# Side-chain requirements of a minibinder against a DUF1893 protein

Target, a DUF1893 domain-containing protein from Tissierellia: MKDLILAKDHLLEHQLNFVLVRDNQVLKTSKDRGIRPILNAYRDNSLNFKDSCLADRVIGKAAAMFLISGGIKSLYTDLISDVAYELLRARGIQVEYGEKVPNILNQEGNDLCPMEKLSSDARDLEDLIEKIEIFLGINTRKECIS

Starting binder, 65 residues: QSALEEAEYWFKRYNRMAYKAGSPDGERYYRLWAYRYRLIYRYLEGELSDEEFRRRIRSVERELQ

The site on the target spans a helical stretch that includes Lys8, Asp9, Leu12 and Glu13, strand residues such as Asn17, Leu79 and Glu99, and loops bearing Gln15, Arg33, Arg57, Val58, Asp78, Gly98 and Ile104 to Gln107.

All structures and effects on binding described here are computational predictions, not measurements. Each design is made from, and compared with, the best one so far, called the working design. Mutations always refer to the binder. The starting binder is the first working design, and it cannot be placed on the target with confidence.

## The binder's first and second helices

Design 1. It would seem that R31K leaves predicted affinity for the target lower. The mutation keeps a positive charge on the second helix while shortening the side chain. Neither version has a reliable pose, so no contact accounts for the difference.

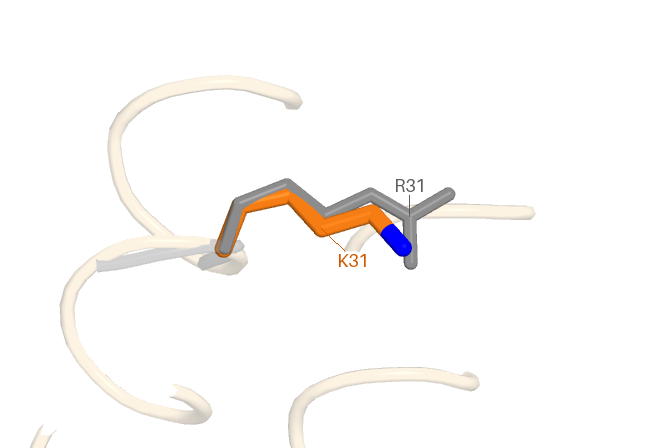
R31K with the old binder overlaid on the new pose and no target residue near enough to draw; close-ups show old side chains in gray, new ones in orange and target residues in blue. Only one of the repeated predictions is pictured each time, with dashes for its possible hydrogen bonds; the text goes by what most predictions agree on, which may be fewer bonds.

Design 2. If K12E/A18I is engineered into the binder, the target is expected to find it a looser partner. The pair reverses a charge and adds a branched hydrophobic group on the first helix. Docking remains uncertain, and the two effects cannot be separated.

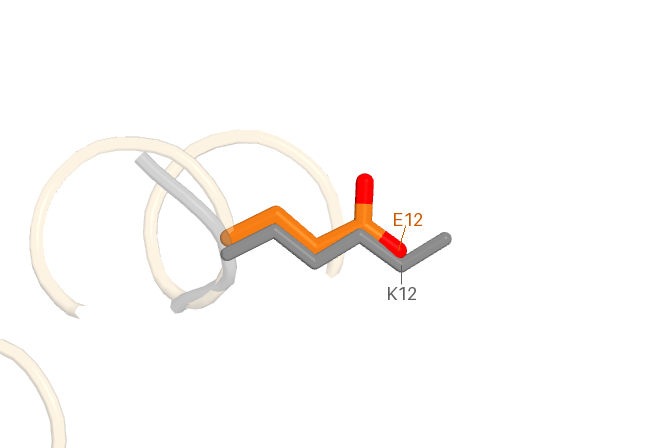
K12E with the old binder overlaid on the new pose and no target residue near enough to draw.

Design 3. If the binder takes on Y35I, its modelled engagement with the target is impaired. An aromatic ring on the second helix gives way to a smaller, β-branched side chain, but there is still no dependable complex from which to read a cause.

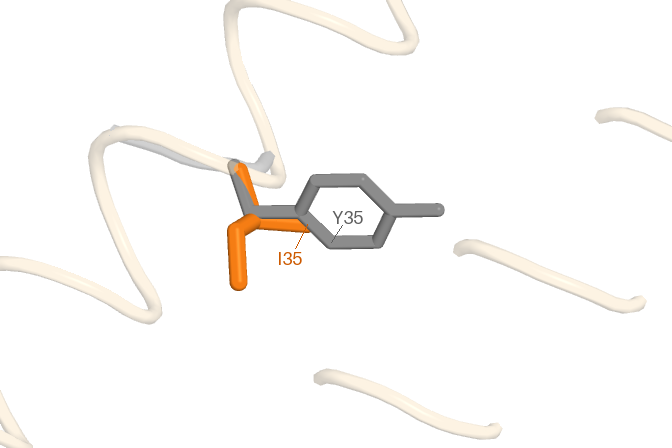
Y35I with the old binder overlaid on the new pose and no target residue within drawing range.

Design 4. What N15Y does, in the prediction, is reduce binding. Replacing a small amide with an aromatic ring on the first helix does not settle the binder on the target, and the starting sequence remains the working design.

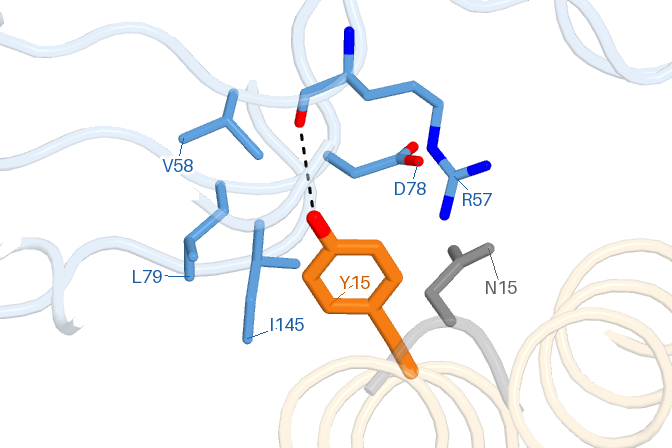
N15Y shown with target residues Arg57, Val58, Asp78, Leu79 and Ile145.

Design 5. Following R38Y, the complex shows greatly improved predicted binding. The binder now has a credible pose, in which Tyr38 of the second helix lies against target Lys8, Asp9 and Leu12. A broad ring plausibly covers the leucine and the aliphatic part of the lysine better than a flexible arginine, whose charge the lysine may also repel. R38Y is carried forward.

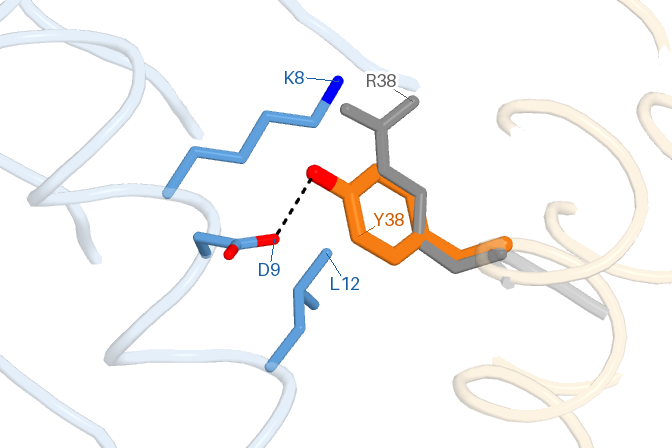
R38Y shown with target residues Lys8, Asp9 and Leu12.

## The region around target Arg33

Design 6. It would seem that E27W leaves computed affinity lower. Glu27, on the second helix, forms a salt bridge with target Arg33, whereas tryptophan rests against Arg33 and Gln107. Elsewhere, binder Tyr19 leaves target Val58, and the backbone of binder Ala21 loses its hydrogen bond to Gln107. Binder Arg16 gains contact with target Glu99, and binder Arg56 pairs with target Glu13, but these apparently do not make up for the lost charge pair and the disturbed loop contacts.

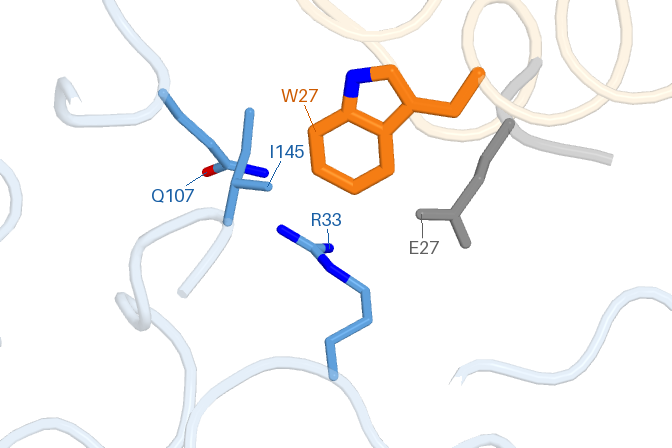
E27W shown with target residues Arg33, Gln107 and Ile145.

Design 7. If P24D is engineered into the binder, the target is predicted to find it a tighter partner. Pro24, near the start of the second helix, has no lasting contact with the target, while aspartate forms a salt bridge with target Arg33. That pairing may contribute to the gain, as may the change in local backbone behavior when proline is replaced. The working design becomes P24D/R38Y.

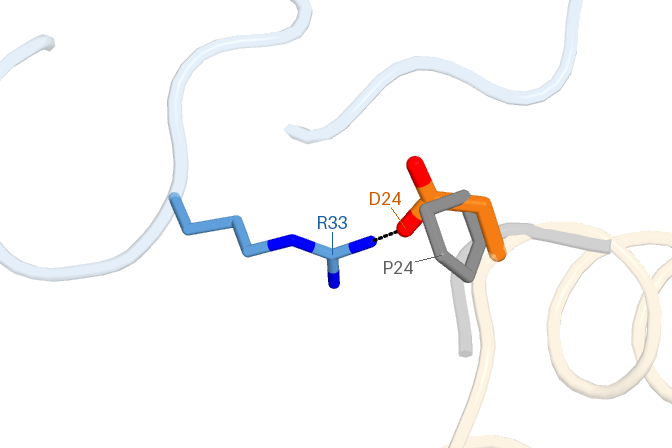
P24D shown with target residue Arg33.

## The face along target Asp9, Leu12 and Arg57

Design 8. If the binder takes on Y38V, its engagement with the target is expected to be severely impaired. In the working design, Tyr38 covers target Lys8, Asp9 and Leu12 and also hydrogen-bonds to Asp9. With valine, the pose is no longer reliable. Since neither a long cation nor a small hydrophobe serves here, the patch probably needs the reach and flat surface of the ring, perhaps together with its hydroxyl.

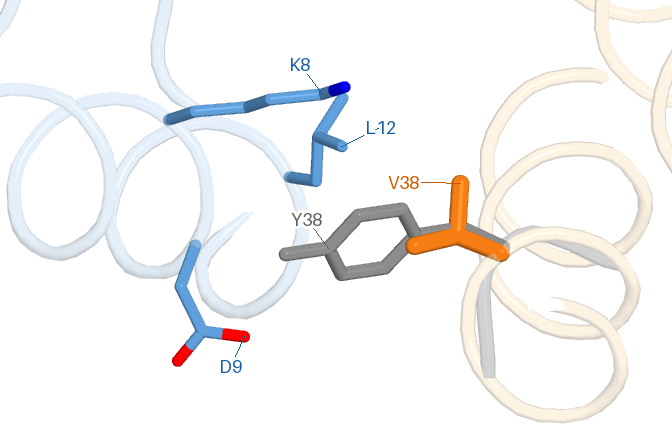
Y38V overlaid on the earlier design's pose, with target residues Lys8, Asp9 and Leu12.

Design 9. What R31A/Y35M does is sharply reduce predicted binding. Binder Arg31 hydrogen-bonds to target Asn17 and lies against target Arg57 despite their like charges. A helical turn away, Tyr35 rests on target Leu12 and Glu13. With both replaced, the binder cannot be docked with confidence. Alanine is too short to do what Arg31 does, and methionine lacks the ring, but the loss cannot be assigned to either alone.

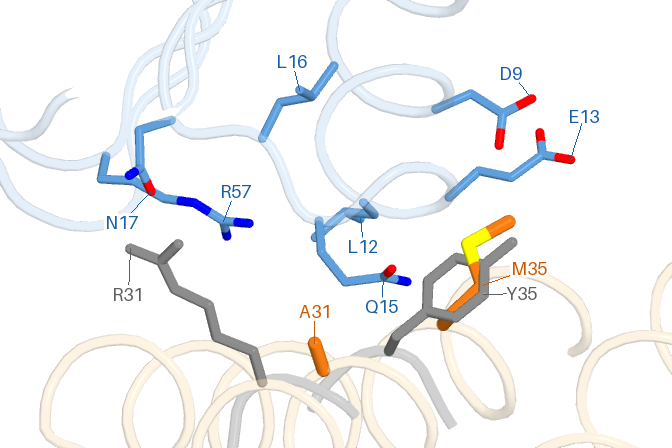
R31A/Y35M shown with target residues including Leu12, Glu13, Asn17 and Arg57.

Design 10. Following R42Y, the modelled complex shows strongly impaired binding. Arg42, further along the second helix, forms a salt bridge with target Asp9, and the tyrosine that replaces it finds no stable partner. The substitution that suits position 38 thus fails a turn away, most likely because this position depends on charge pairing rather than surface coverage.

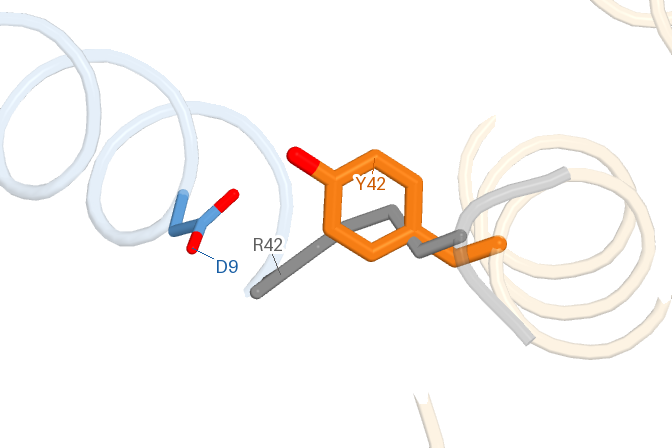
R42Y shown with target residue Asp9.

Design 11. It would seem that K20N/Y35G leaves predicted affinity about where it was. Lys20 only grazes target Gln107, and asparagine makes no persistent contact. Glycine keeps just a trace of the contact that Tyr35 makes with target Leu12 and loses that with Glu13.

The first helix may compensate. Binder Asn15 gains hydrogen bonds to target Arg57 and Asp78, and binder Tyr19 moves onto target Leu79, giving up Val58 and its hydrogen bond to the Leu105 backbone. The ring at position 35 is therefore dispensable, at least alongside K20N. Neither mutation is retained.

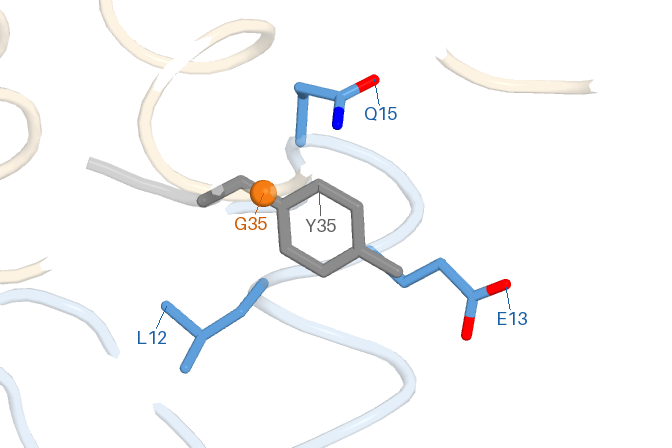
Y35G shown with target residues Leu12, Glu13 and Gln15.

Design 12. If R31K is engineered into the current working design, the target is expected to find it an essentially unchanged partner. Like arginine, lysine hydrogen-bonds to target Asn17 and lies against the similarly charged Arg57. It also contacts target Gln15, while binder Asn15 gains a hydrogen bond to target Asp78. This mutation was unfavorable in design 1, but in a well-placed binder the two long side chains appear interchangeable. Arg31 stays.

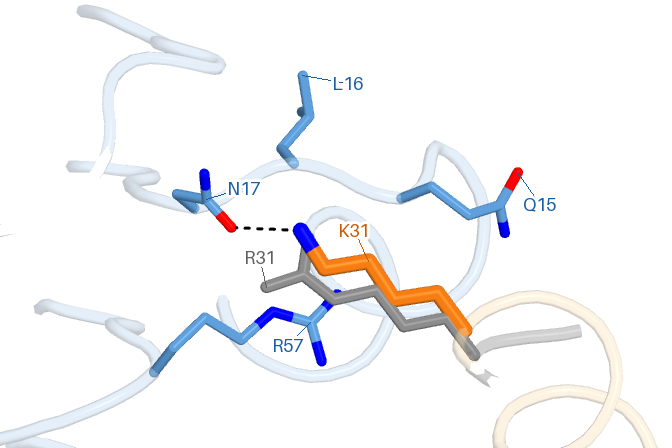
R31K shown with target residues Gln15, Leu16, Asn17 and Arg57.

Design 13. If the binder takes on Y35R, its predicted engagement with the target is greatly impaired. Tyr35 had rested on target Leu12 and Glu13, and with arginine no trustworthy pose remains, although the glutamate might have seemed a natural partner. Because glycine is tolerated in design 11, loss of the ring is an incomplete explanation. A bulky charged group may be hard to accommodate beside the leucine.

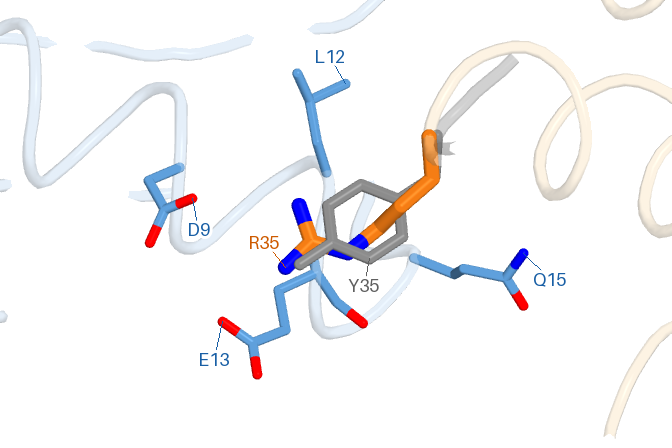
Y35R shown with target residues Asp9, Leu12, Glu13 and Gln15.

## The flanks near target Gln15 and Gly98

Design 14. What R28D does, in the model, is reduce binding. Arginine and aspartate alike make only glancing contact with target Gln15 from the second helix, so the contacts do not explain the decline.

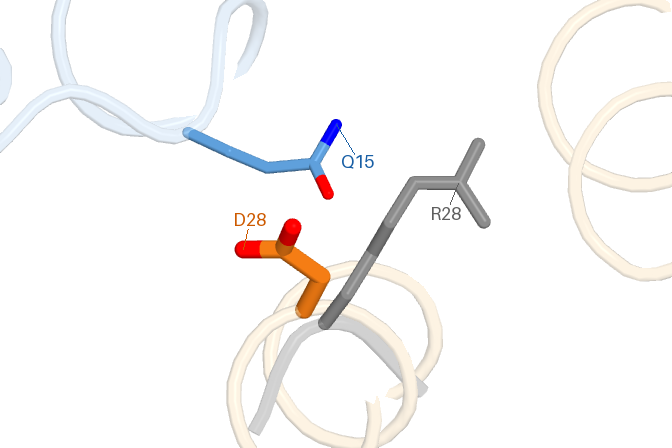
R28D shown with target residue Gln15.

Design 15. Following K12E/K20E, the complex shows severely impaired predicted binding. On the first helix, Lys12 lies against target Gly98, and Lys20 brushes target Gln107. Reversing both charges leaves the binder without a dependable pose. A glutamate at position 12 could be repelled by target Glu99, next to the glycine. Design 2 also contains K12E and also fares worse, but neither design isolates it.

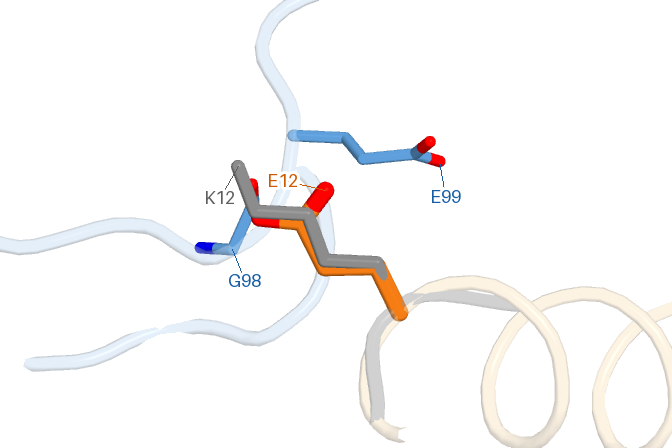
K12E overlaid on the earlier design's pose, with target residues Gly98 and Glu99.

Design 16. It would seem that F11L leaves computed affinity lower. Phe11 reaches from the first helix to target Leu12, the residue also covered by binder Tyr35 and Tyr38. Leucine at position 11 does not maintain this contact, which suggests that the position needs the reach of the ring as well as its hydrophobicity.

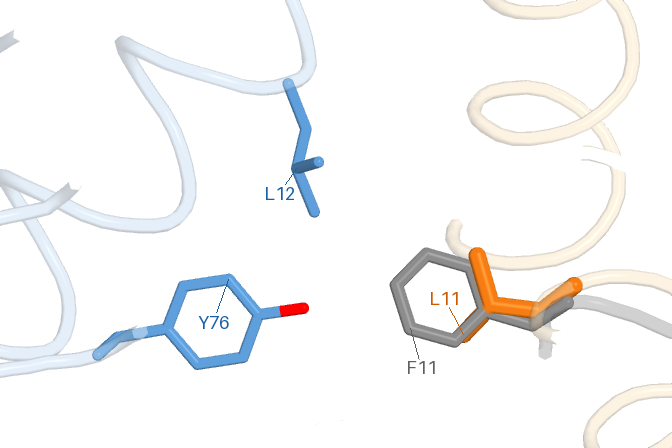
F11L shown with target residues Leu12 and Tyr76.

Design 17. If D24L/L32F is engineered into the binder, the target is predicted to find it much the same partner. Leu24 gives up the salt bridge with target Arg33 and only skims that residue. Phe32 lies on target Gln15 as Leu32 does, and binder Tyr19 gains contact with target Leu79. Either the added packing offsets the lost charge pair, or that pair matters less than design 7 might imply. The working design is unchanged.

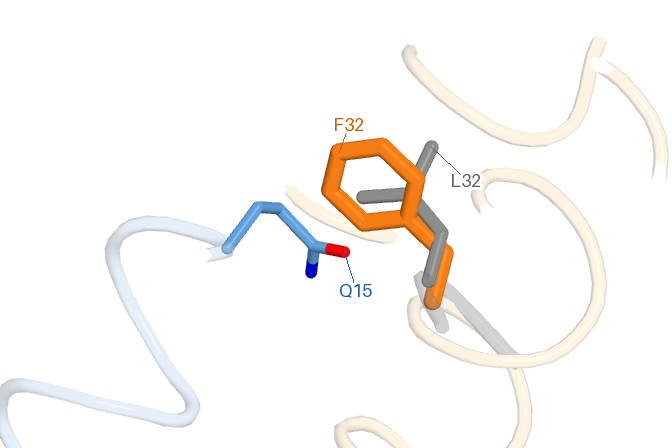
L32F shown with target residue Gln15.

Design 18. If the binder takes on R31Y, its engagement with the target is expected to be roughly preserved. Tyrosine lies against target Gln15 and Arg57, shedding both the hydrogen bond to Asn17 and the like-charge contact with Arg57.

Elsewhere, binder Tyr19 gains a backbone hydrogen bond with target Arg33, binder Glu27 packs against that arginine, and binder Arg28 comes close to the similarly charged target Lys31. Salt bridges from binder Asp24 to target Arg33 and from binder Arg56 to target Asp9 are lost. These changes appear to cancel, and the mutation is not retained.

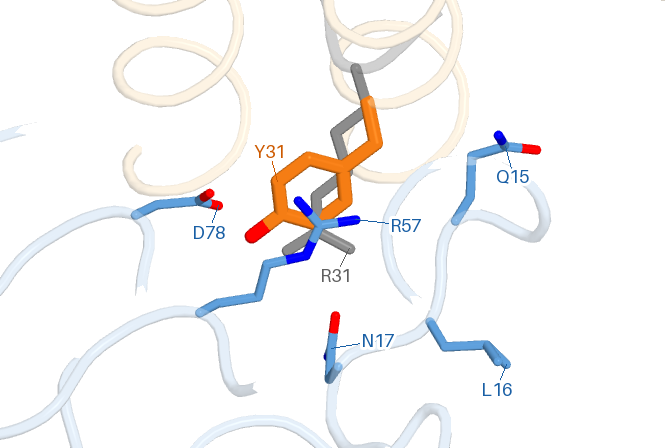
R31Y shown with target residues Gln15, Leu16, Asn17, Arg57 and Asp78.

Design 19. What K12L/S59K does is boost predicted binding. Binder Leu12 lies on target Gly98 as the lysine did, and a nonpolar side chain may be better suited to covering the backbone that a glycine leaves exposed. On the third helix, Ser59 has no steady contact, whereas lysine just reaches target Glu13 and may add some electrostatic attraction. Neither mutation is tested alone, and both are carried forward.

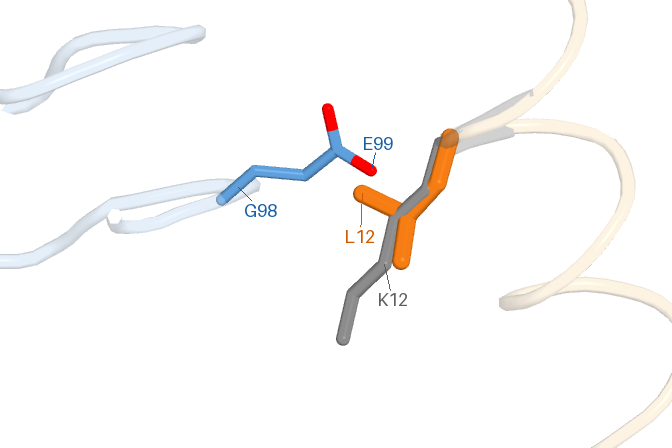
K12L shown with target residues Gly98 and Glu99.

## The interface as a whole

The best design overall is design 19, which carries K12L/P24D/R38Y/S59K. It has a confidently modelled interface and is predicted to bind far better than the starting sequence.

Final binder: QSALEEAEYWFLRYNRMAYKAGSDDGERYYRLWAYRYYLIYRYLEGELSDEEFRRRIRKVERELQ

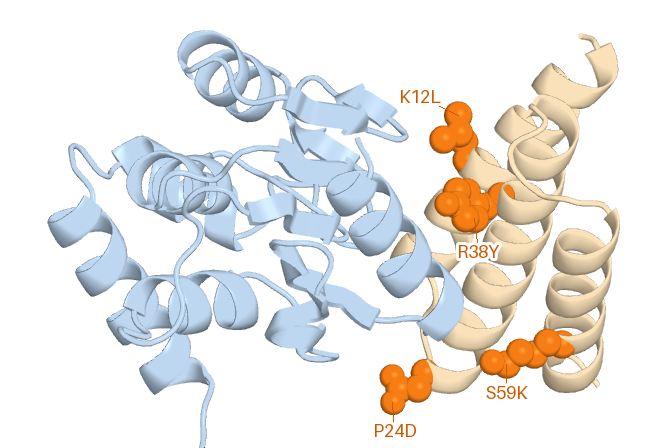
The complete final complex, with the target in pale blue, the binder in pale orange and side chains that differ from the start as orange spheres.

The predictions favor, above all, a binder that covers the target helix around Asp9 and Leu12. Tyrosine at binder position 38 provides packing and a hydrogen bond, arginine at 42 pairs with Asp9, and phenylalanine at 11 reaches Leu12. Tyr35 adds to this cover and Arg56 also pairs with Asp9, although each contact can be lost without a net penalty when others change with it.

Near target Arg33, the predictions favor glutamate over tryptophan at binder position 27 and aspartate over proline at 24, though the Asp24 salt bridge is not essential. Position 31 accepts arginine, lysine or tyrosine, all large enough to lie against target Arg57, and position 32 contacts target Gln15 with either leucine or phenylalanine. Leucine at 12 and lysine at 59 are favored as a pair. Binder Arg16, Tyr19 and Ala21 complete the modelled interface at target Glu99, Val58, Leu105 and Gln107, but are not varied.

The changes to avoid, by the same predictions, are valine or arginine at 38, tyrosine at 42, arginine at 35, leucine at 11 and aspartate at 28, along with the combinations R31A/Y35M and K12E/K20E.